User: The target has a phenylalanine on one of its helices, with a small helical binder modelled against it. The target is a nucleotidyltransferase domain-containing protein from Propionibacteriales.

Target sequence: MRTDLVWLCKDGIRIEYIGRLRRAAALQAMVVAGRSQAEIAAELGISQPAVSQQLSSGRKALQQASPGDAFEAARPVLRAIAEERGFTDLAVFGSVARGEATDTSDVDLLVTPPQGASLFDLVRLQEEFAQVVGCKVDLVSRNGLQSGRDKDILRDEVLV

Starting binder sequence: GEEEKEAFVQSAFAEAKVELAKVEGDRAGIAELPRLFKILLRMRNVTEQEAARTLAEVRRLTQ

Predicted starting complex, target first:
């Protein structure tokens, strides 16, 4: 019983940490979506200098976080970006999905492009995701999967 | 193999031309295309040397 209370305290500390990273990711996502710092300030009800400071400190925090923590924090933000762009079935695979990510791991993501999407739309989404997560992202289209070669991707994927 | 890489390069080039038309008048969008094209090549393990002629054409069209 007492060890449960210690765990709950530590869990609260982790939730606070992930929450700070999520705010950082969401601010980056607003920039990627084309909002100016003045627009962000107005929408959030804070000053423009506060937005500038939070973008700078948040970017550093995301870059310093492990890829697994950065992904956990950014998960709902990445989903929102994908949905806005018409991409569906966003999933994570590879070391992050297996819980084996190291500090040097990439975040491996899988997605279904909307009808008519170009290869350049996929590359742009990959770049946007990398900015939001703060580390390298490898984005793979489900349309390009080959059954024999890519079966581990399909086996290990976890929907975002 | 090399035939699949060449087919990919030609497909990507065709899409680059369509993309260039879509971003007509958008200087920033036009300027980013060669960089995005190089990223696309790397995603399929095509070196810049293997696609040098096509990459040069993408750069020329975006000037």

How do they fit together?

Expert: Every structure and outcome here is computed, and none has been checked by experiment. That phenylalanine, target F120, is surrounded by A16 and E19 from the binder's first helix and L33, L36, F37 and L40 from its second. Binder E15 touches it too, and hydrogen-bonds to the backbone of target L119. Binder I39 and L40 lie against target V123. Salt bridges join binder E19 and E32 to target R124, and binder R35 to target E127.

Each candidate is compared with the reference, the best design so far, which begins as the starting binder. Substitutions always refer to the binder.

User: Is A16I a favourable change for binding?

Expert: No, it is predicted to be strongly unfavourable. A16 rests against target F120 in the reference, but with isoleucine the binder has no reliable placement. Isoleucine branches at its first side-chain carbon, putting bulk right beside the helix backbone, which may be awkward so near the ring.

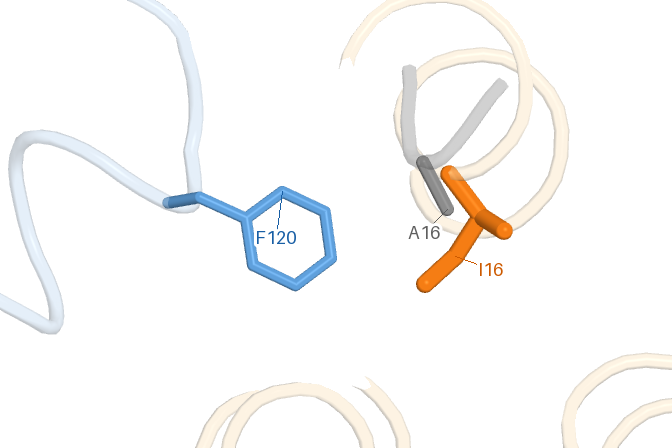
A16I beside target F120, with the old side chain gray, the new one orange and target residues blue. Each close-up shows one of several predicted models, with close polar atoms joined by dashes; the description keeps to bonds found in a majority of the models.

User: Is A16S+E32A worth synthesizing for tighter binding?

Expert: No, it is predicted to bind worse. S16 still touches target F120, while A32 loses the salt bridge to target R124. Either a polar hydroxyl beside the ring or the missing charge pair could be responsible, and this candidate cannot separate them.

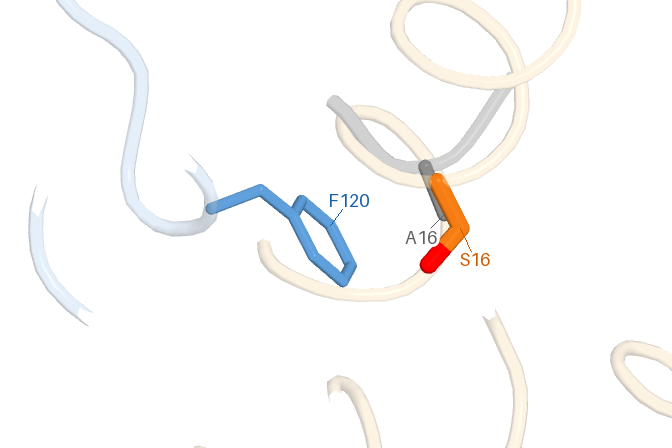
A16S next to target F120.

User: Before I order E15Y+E32R, does it hurt binding?

Expert: Yes, predicted binding suffers badly. The reference has E15 hydrogen-bonded to the target's L119 backbone and E32 paired with target R124, whereas this candidate finds no convincing pose. Tyrosine removes the carboxylate at 15, and arginine at 32 would face another positive charge. Either could be disruptive.

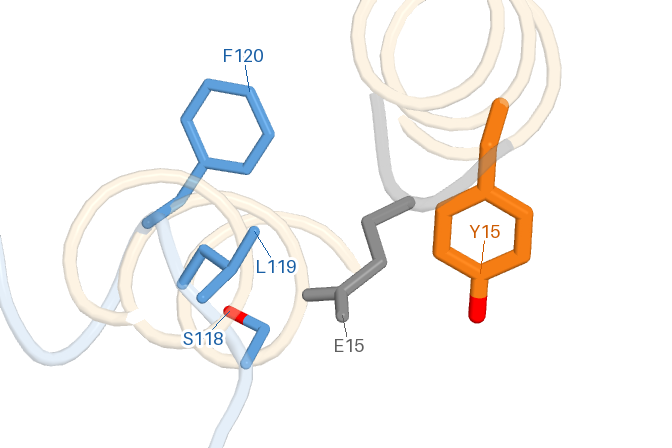
E15Y overlaid on the reference pose, with target S118, L119 and F120.

User: Would R44K be favourable?

Expert: It is predicted to be about neutral. Neither arginine nor lysine at this position in the second helix makes a lasting contact with the target, and the positive charge is preserved. The reference keeps R44.

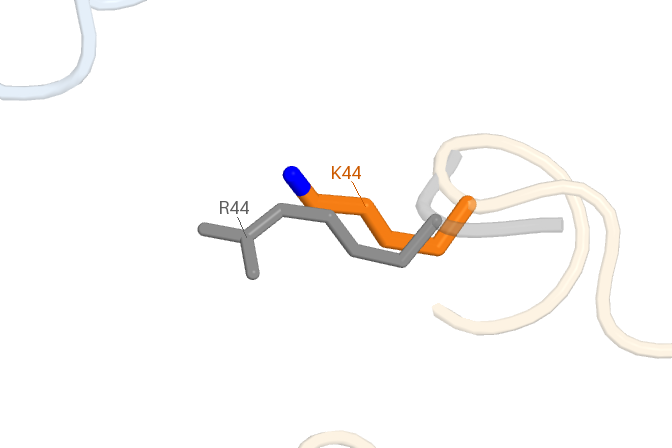
R44K, with no target residue near enough to be drawn.

User: Is there a case for making E19D?

Expert: No, it is expected to bind far worse. E19 lies against target F120 and pairs with target R124, despite sitting near the like-charged target D121. With aspartate, the complex becomes uncertain. The charge is the same but the side chain is a carbon shorter, suggesting that reach matters here.

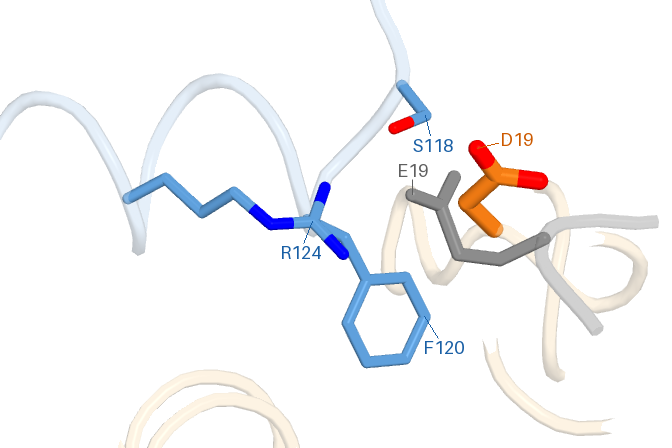
E19D overlaid on the reference pose, with target S118, F120 and R124.

User: Does E15R do any harm?

Expert: Yes, the predicted harm is large. E15 touches target L119 and F120, but the arginine version has no dependable docking position. Glutamate can accept a hydrogen bond from the L119 backbone NH near the start of the target helix, where negative charge is generally welcome. Arginine is a positively charged donor, so it probably cannot fill that role.

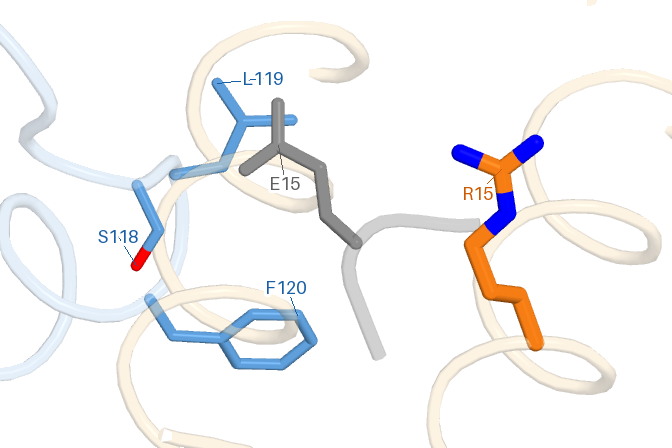
E15R overlaid on the reference pose, with target S118, L119 and F120.

User: Does E19K favour binding?

Expert: No, the prediction is strongly against it. No trustworthy pose replaces the one in which E19 meets target F120 and R124. Lysine might suit nearby target D121, but it would repel R124. Taken with E19D, this suggests that the position needs both glutamate's length and its charge.

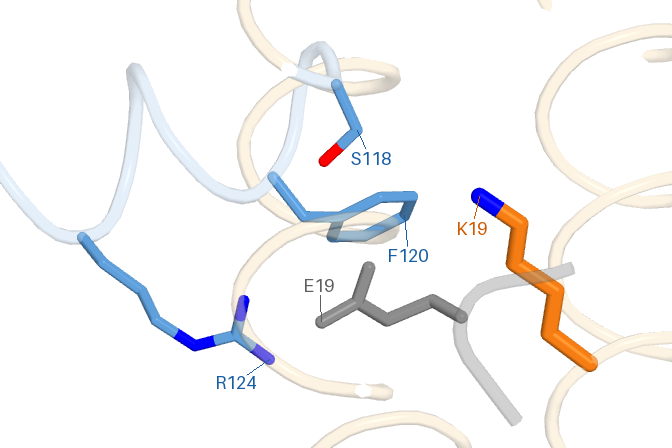
E19K overlaid on the reference pose, with target S118, F120 and R124.

User: Is E15Y on its own worth making?

Expert: No, its predicted binding is much worse. Even with E32 intact, the binder has no settled placement, so E15Y is enough to do the damage without E32R. A bulky ring seems a poor substitute for a carboxylate bonded to the target's L119 backbone.

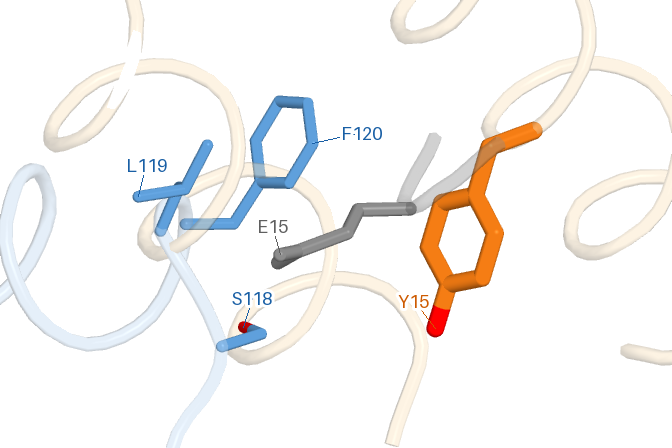
E15Y alone, overlaid on the reference pose, with target S118, L119 and F120.

User: Would E15M+E32R set binding back?

Expert: Yes, by a wide margin in the prediction, and no reliable complex emerges. Methionine could in principle lie against target L119, but it is a poor replacement for glutamate's backbone hydrogen bond. E32R also removes the acidic partner of target R124, so the blame cannot be assigned to either alone.

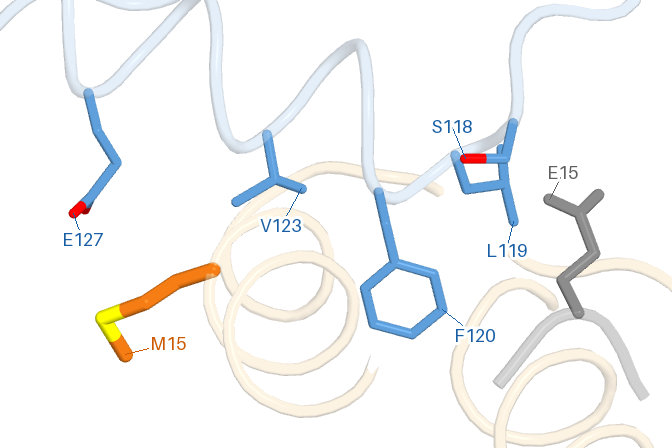
E15M overlaid on the reference pose, with target S118, L119, F120, V123 and E127.

User: How favourable or unfavourable is E15P?

Expert: It is predicted to be very unfavourable, again without a credible pose. Proline cannot reproduce the hydrogen bond from E15 to target L119. It also lacks the backbone NH that a helix relies on, so it may distort the binder's first helix.

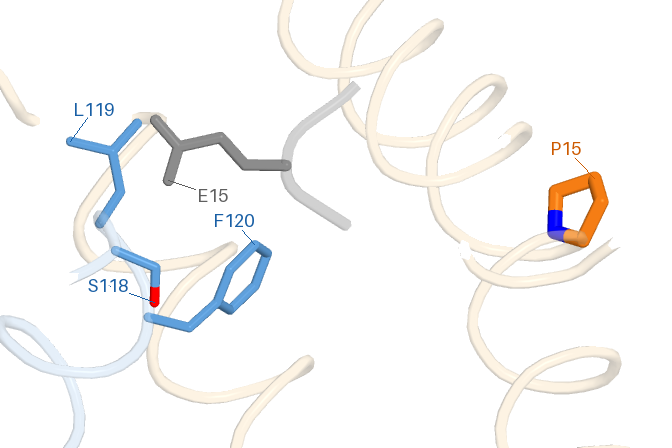
E15P overlaid on the reference pose, with target S118, L119 and F120.

User: Is A16L worth synthesizing?

Expert: Yes, likely so: predicted binding improves, and this candidate becomes the reference. Like alanine, L16 contacts target F120, but it offers more hydrophobic surface to the ring. Leucine branches one carbon farther out than isoleucine and suits helices better, which may explain why these equally sized residues fare so differently.

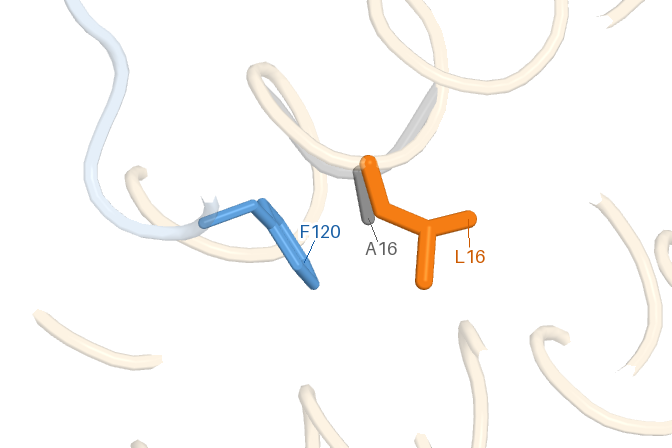
A16L against target F120.

User: Does adding P34I+L40A hurt binding?

Expert: No, it is predicted to help, and both substitutions join A16L in the reference. Position 34 has no stable target contact before or after. L40 lay against target L119, F120 and V123, whereas A40 only grazes L119 and V123. Binder M43 gains contact with target V123. Binder E19 trades a hydrogen bond to target S118 for packing against it, and binder E15 loses its packing on S118 and F120.

Removing proline may steady the second helix, or a smaller residue at 40 may let it settle differently. The substitutions arrive together, so neither can take the credit.

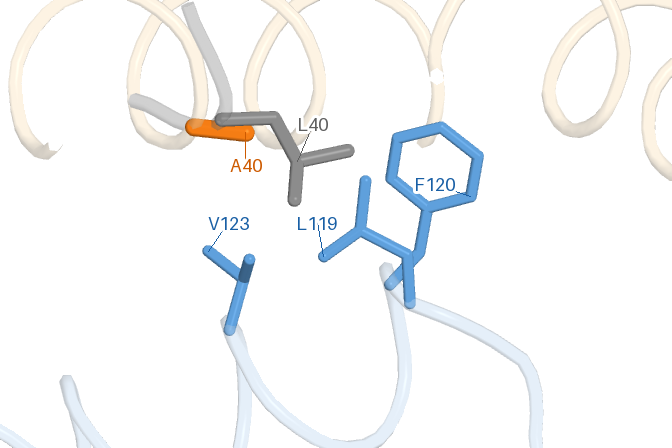
L40A with target L119, F120 and V123.

User: Is F37V a favourable next step?

Expert: No, it is predicted to be much worse. V37 still touches target F120, but the binder shifts. L16 leaves F120, F8 leaves target L119, and E15 loses its backbone hydrogen bond. Binder F13 and A40 now meet L119, and binder E2 hydrogen-bonds to target Q146, evidently without making up the loss. The large ring at 37 probably holds the pocket around F120 in shape.

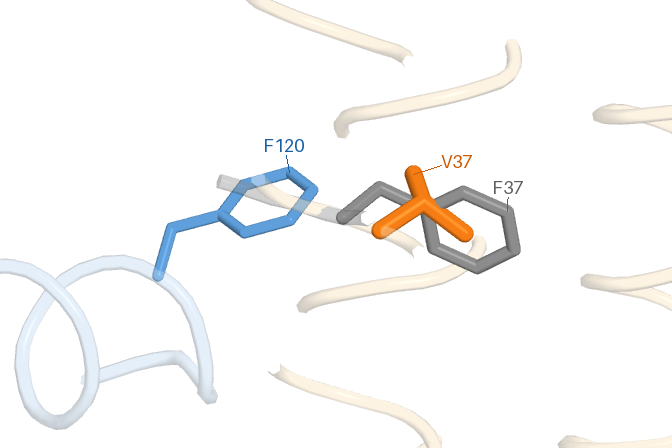
F37V next to target F120.

User: Would I39L be worth making?

Expert: Yes, it is expected to bind better, and it is carried into the reference. In the previous reference, I39 touches only target V123. L39 reaches target E127 as well, although binder L36 gives up its contact with V123. Leucine's shape may fit this stretch of the target helix better, and its greater helix preference could also contribute.

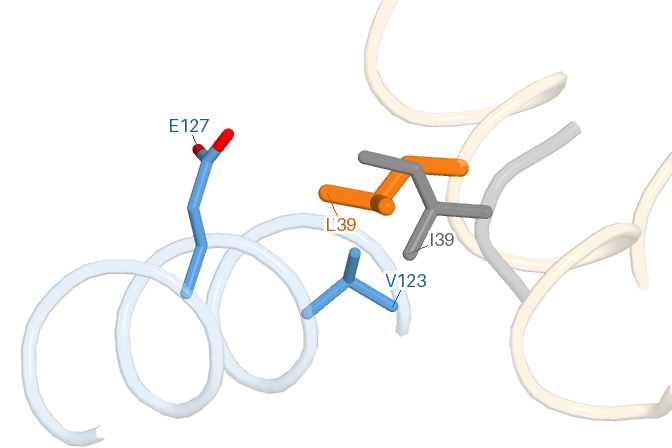
I39L with target V123 and E127.

User: Is there a binding penalty for L33V?

Expert: Yes, a large one is predicted. V33 keeps contact with target F120, but binder E32 loses its salt bridge to target R124 and binder E19 comes away from target S118. A new salt bridge from binder E4 to target R149 and renewed contact between binder E15 and F120 do not compensate. The shorter, branched valine may change how this end of the helix sits around the ring.

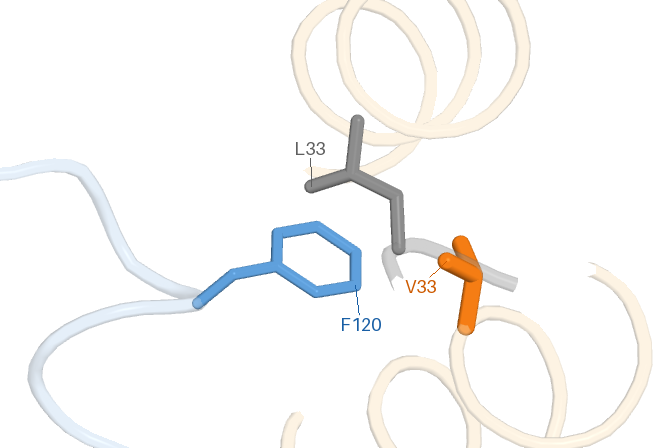
L33V beside target F120.

User: Does E15L count as favourable?

Expert: No, predicted binding is worse. L15 still lies against target L119 but cannot form the hydrogen bond to its backbone. The binder keeps a pose this time, unlike with the earlier substitutions at 15, though the reference has also changed since then. Hydrophobic contact alone seems not to replace that bond.

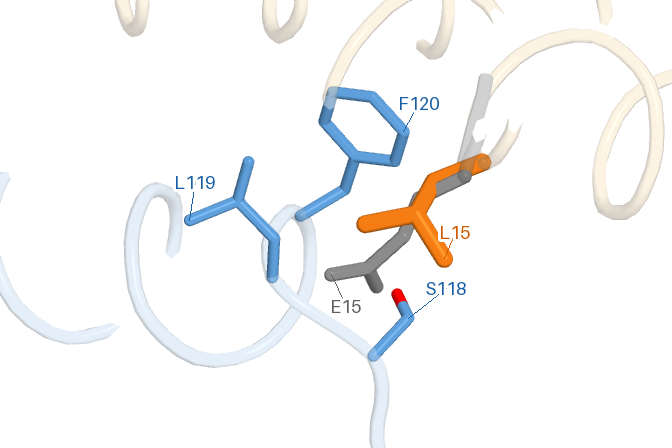
E15L with target S118, L119 and F120.

User: Should I synthesize R35K for tighter binding?

Expert: No, it is predicted to bind far worse. R35 forms a salt bridge with target E127, whereas K35 holds no consistent target contact, and binder L36 regains target V123. Positive charge alone appears insufficient. Arginine's longer reach and broad guanidinium group probably make the pairing possible.

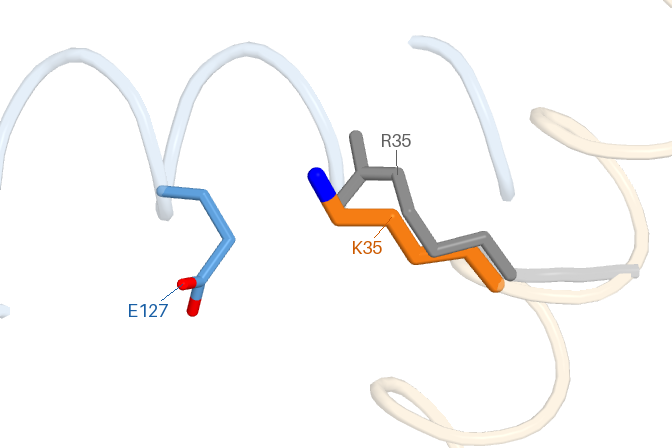
R35K near target E127.

User: If A40K goes on the order sheet, does binding suffer?

Expert: Yes, severely, according to the prediction. A40 just brushes target V123, and with lysine the binder cannot be placed with confidence. A long, charged side chain would point toward the hydrophobic target residues L119 and V123, where its charge is probably hard to accommodate.

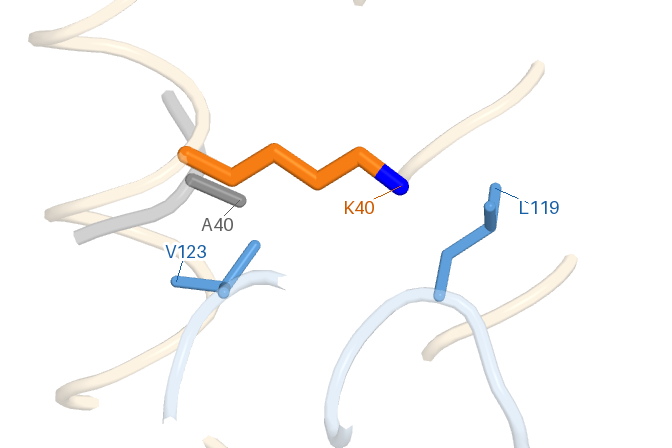
A40K with target L119 and V123.

User: Is R35N a favourable change?

Expert: No, it is predicted to be unfavourable. Short, neutral asparagine loses the salt bridge to target E127, while binder L36 again picks up target V123. The penalty is smaller than with lysine, a difference the contacts do not explain. Both results point to the value of arginine here.

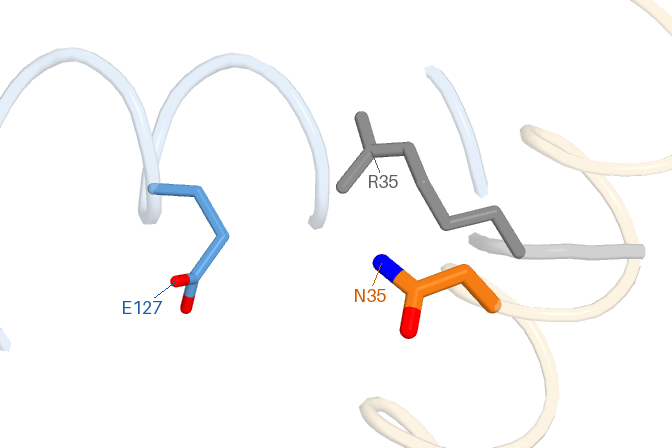
R35N near target E127.

User: Which design comes out best overall?

Expert: The one carrying A16L+P34I+I39L+L40A. Its modelled interface is confident, and its predicted binding is far better than the starting binder's.

Final binder sequence: GEEEKEAFVQSAFAELKVELAKVEGDRAGIAELIRLFKLALRMRNVTEQEAARTLAEVRRLTQ

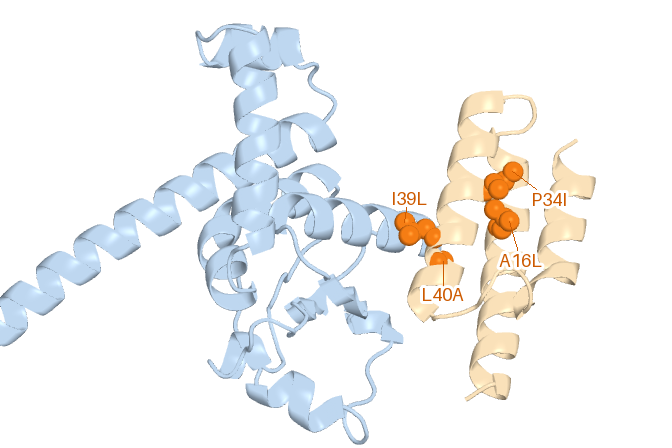
The whole final complex, with the target pale blue, the binder pale orange and side chains that differ from the start as orange spheres.

User: What does this target want from a binder?

Expert: The predictions favour a well-shaped hydrophobic pocket around target F120, built from binder L16, L33, L36 and F37, with E19 alongside. Binder F8 covers target L119, L39 lies against target V123 and E127, and M43 meets target V123 and Q126. Leucine is preferred to isoleucine at both 16 and 39. Alanine at 40 and isoleucine at 34 are favoured as a pair, with their separate contributions unknown.

Around that core, the predictions favour glutamate at 15 for the target's L119 backbone and arginine at 35 for target E127. Glutamate is also preferred at 19, where it finally packs against target S118 and F120. Binder E32 pairs with target R124, though it is never changed alone. Position 44 tolerates either arginine or lysine.

The changes to avoid, on these predictions, are isoleucine at 16, valine at 33 or 37, lysine at 40, and replacing E15, E19 or R35, even with a residue of the same charge in the case of 19 and 35.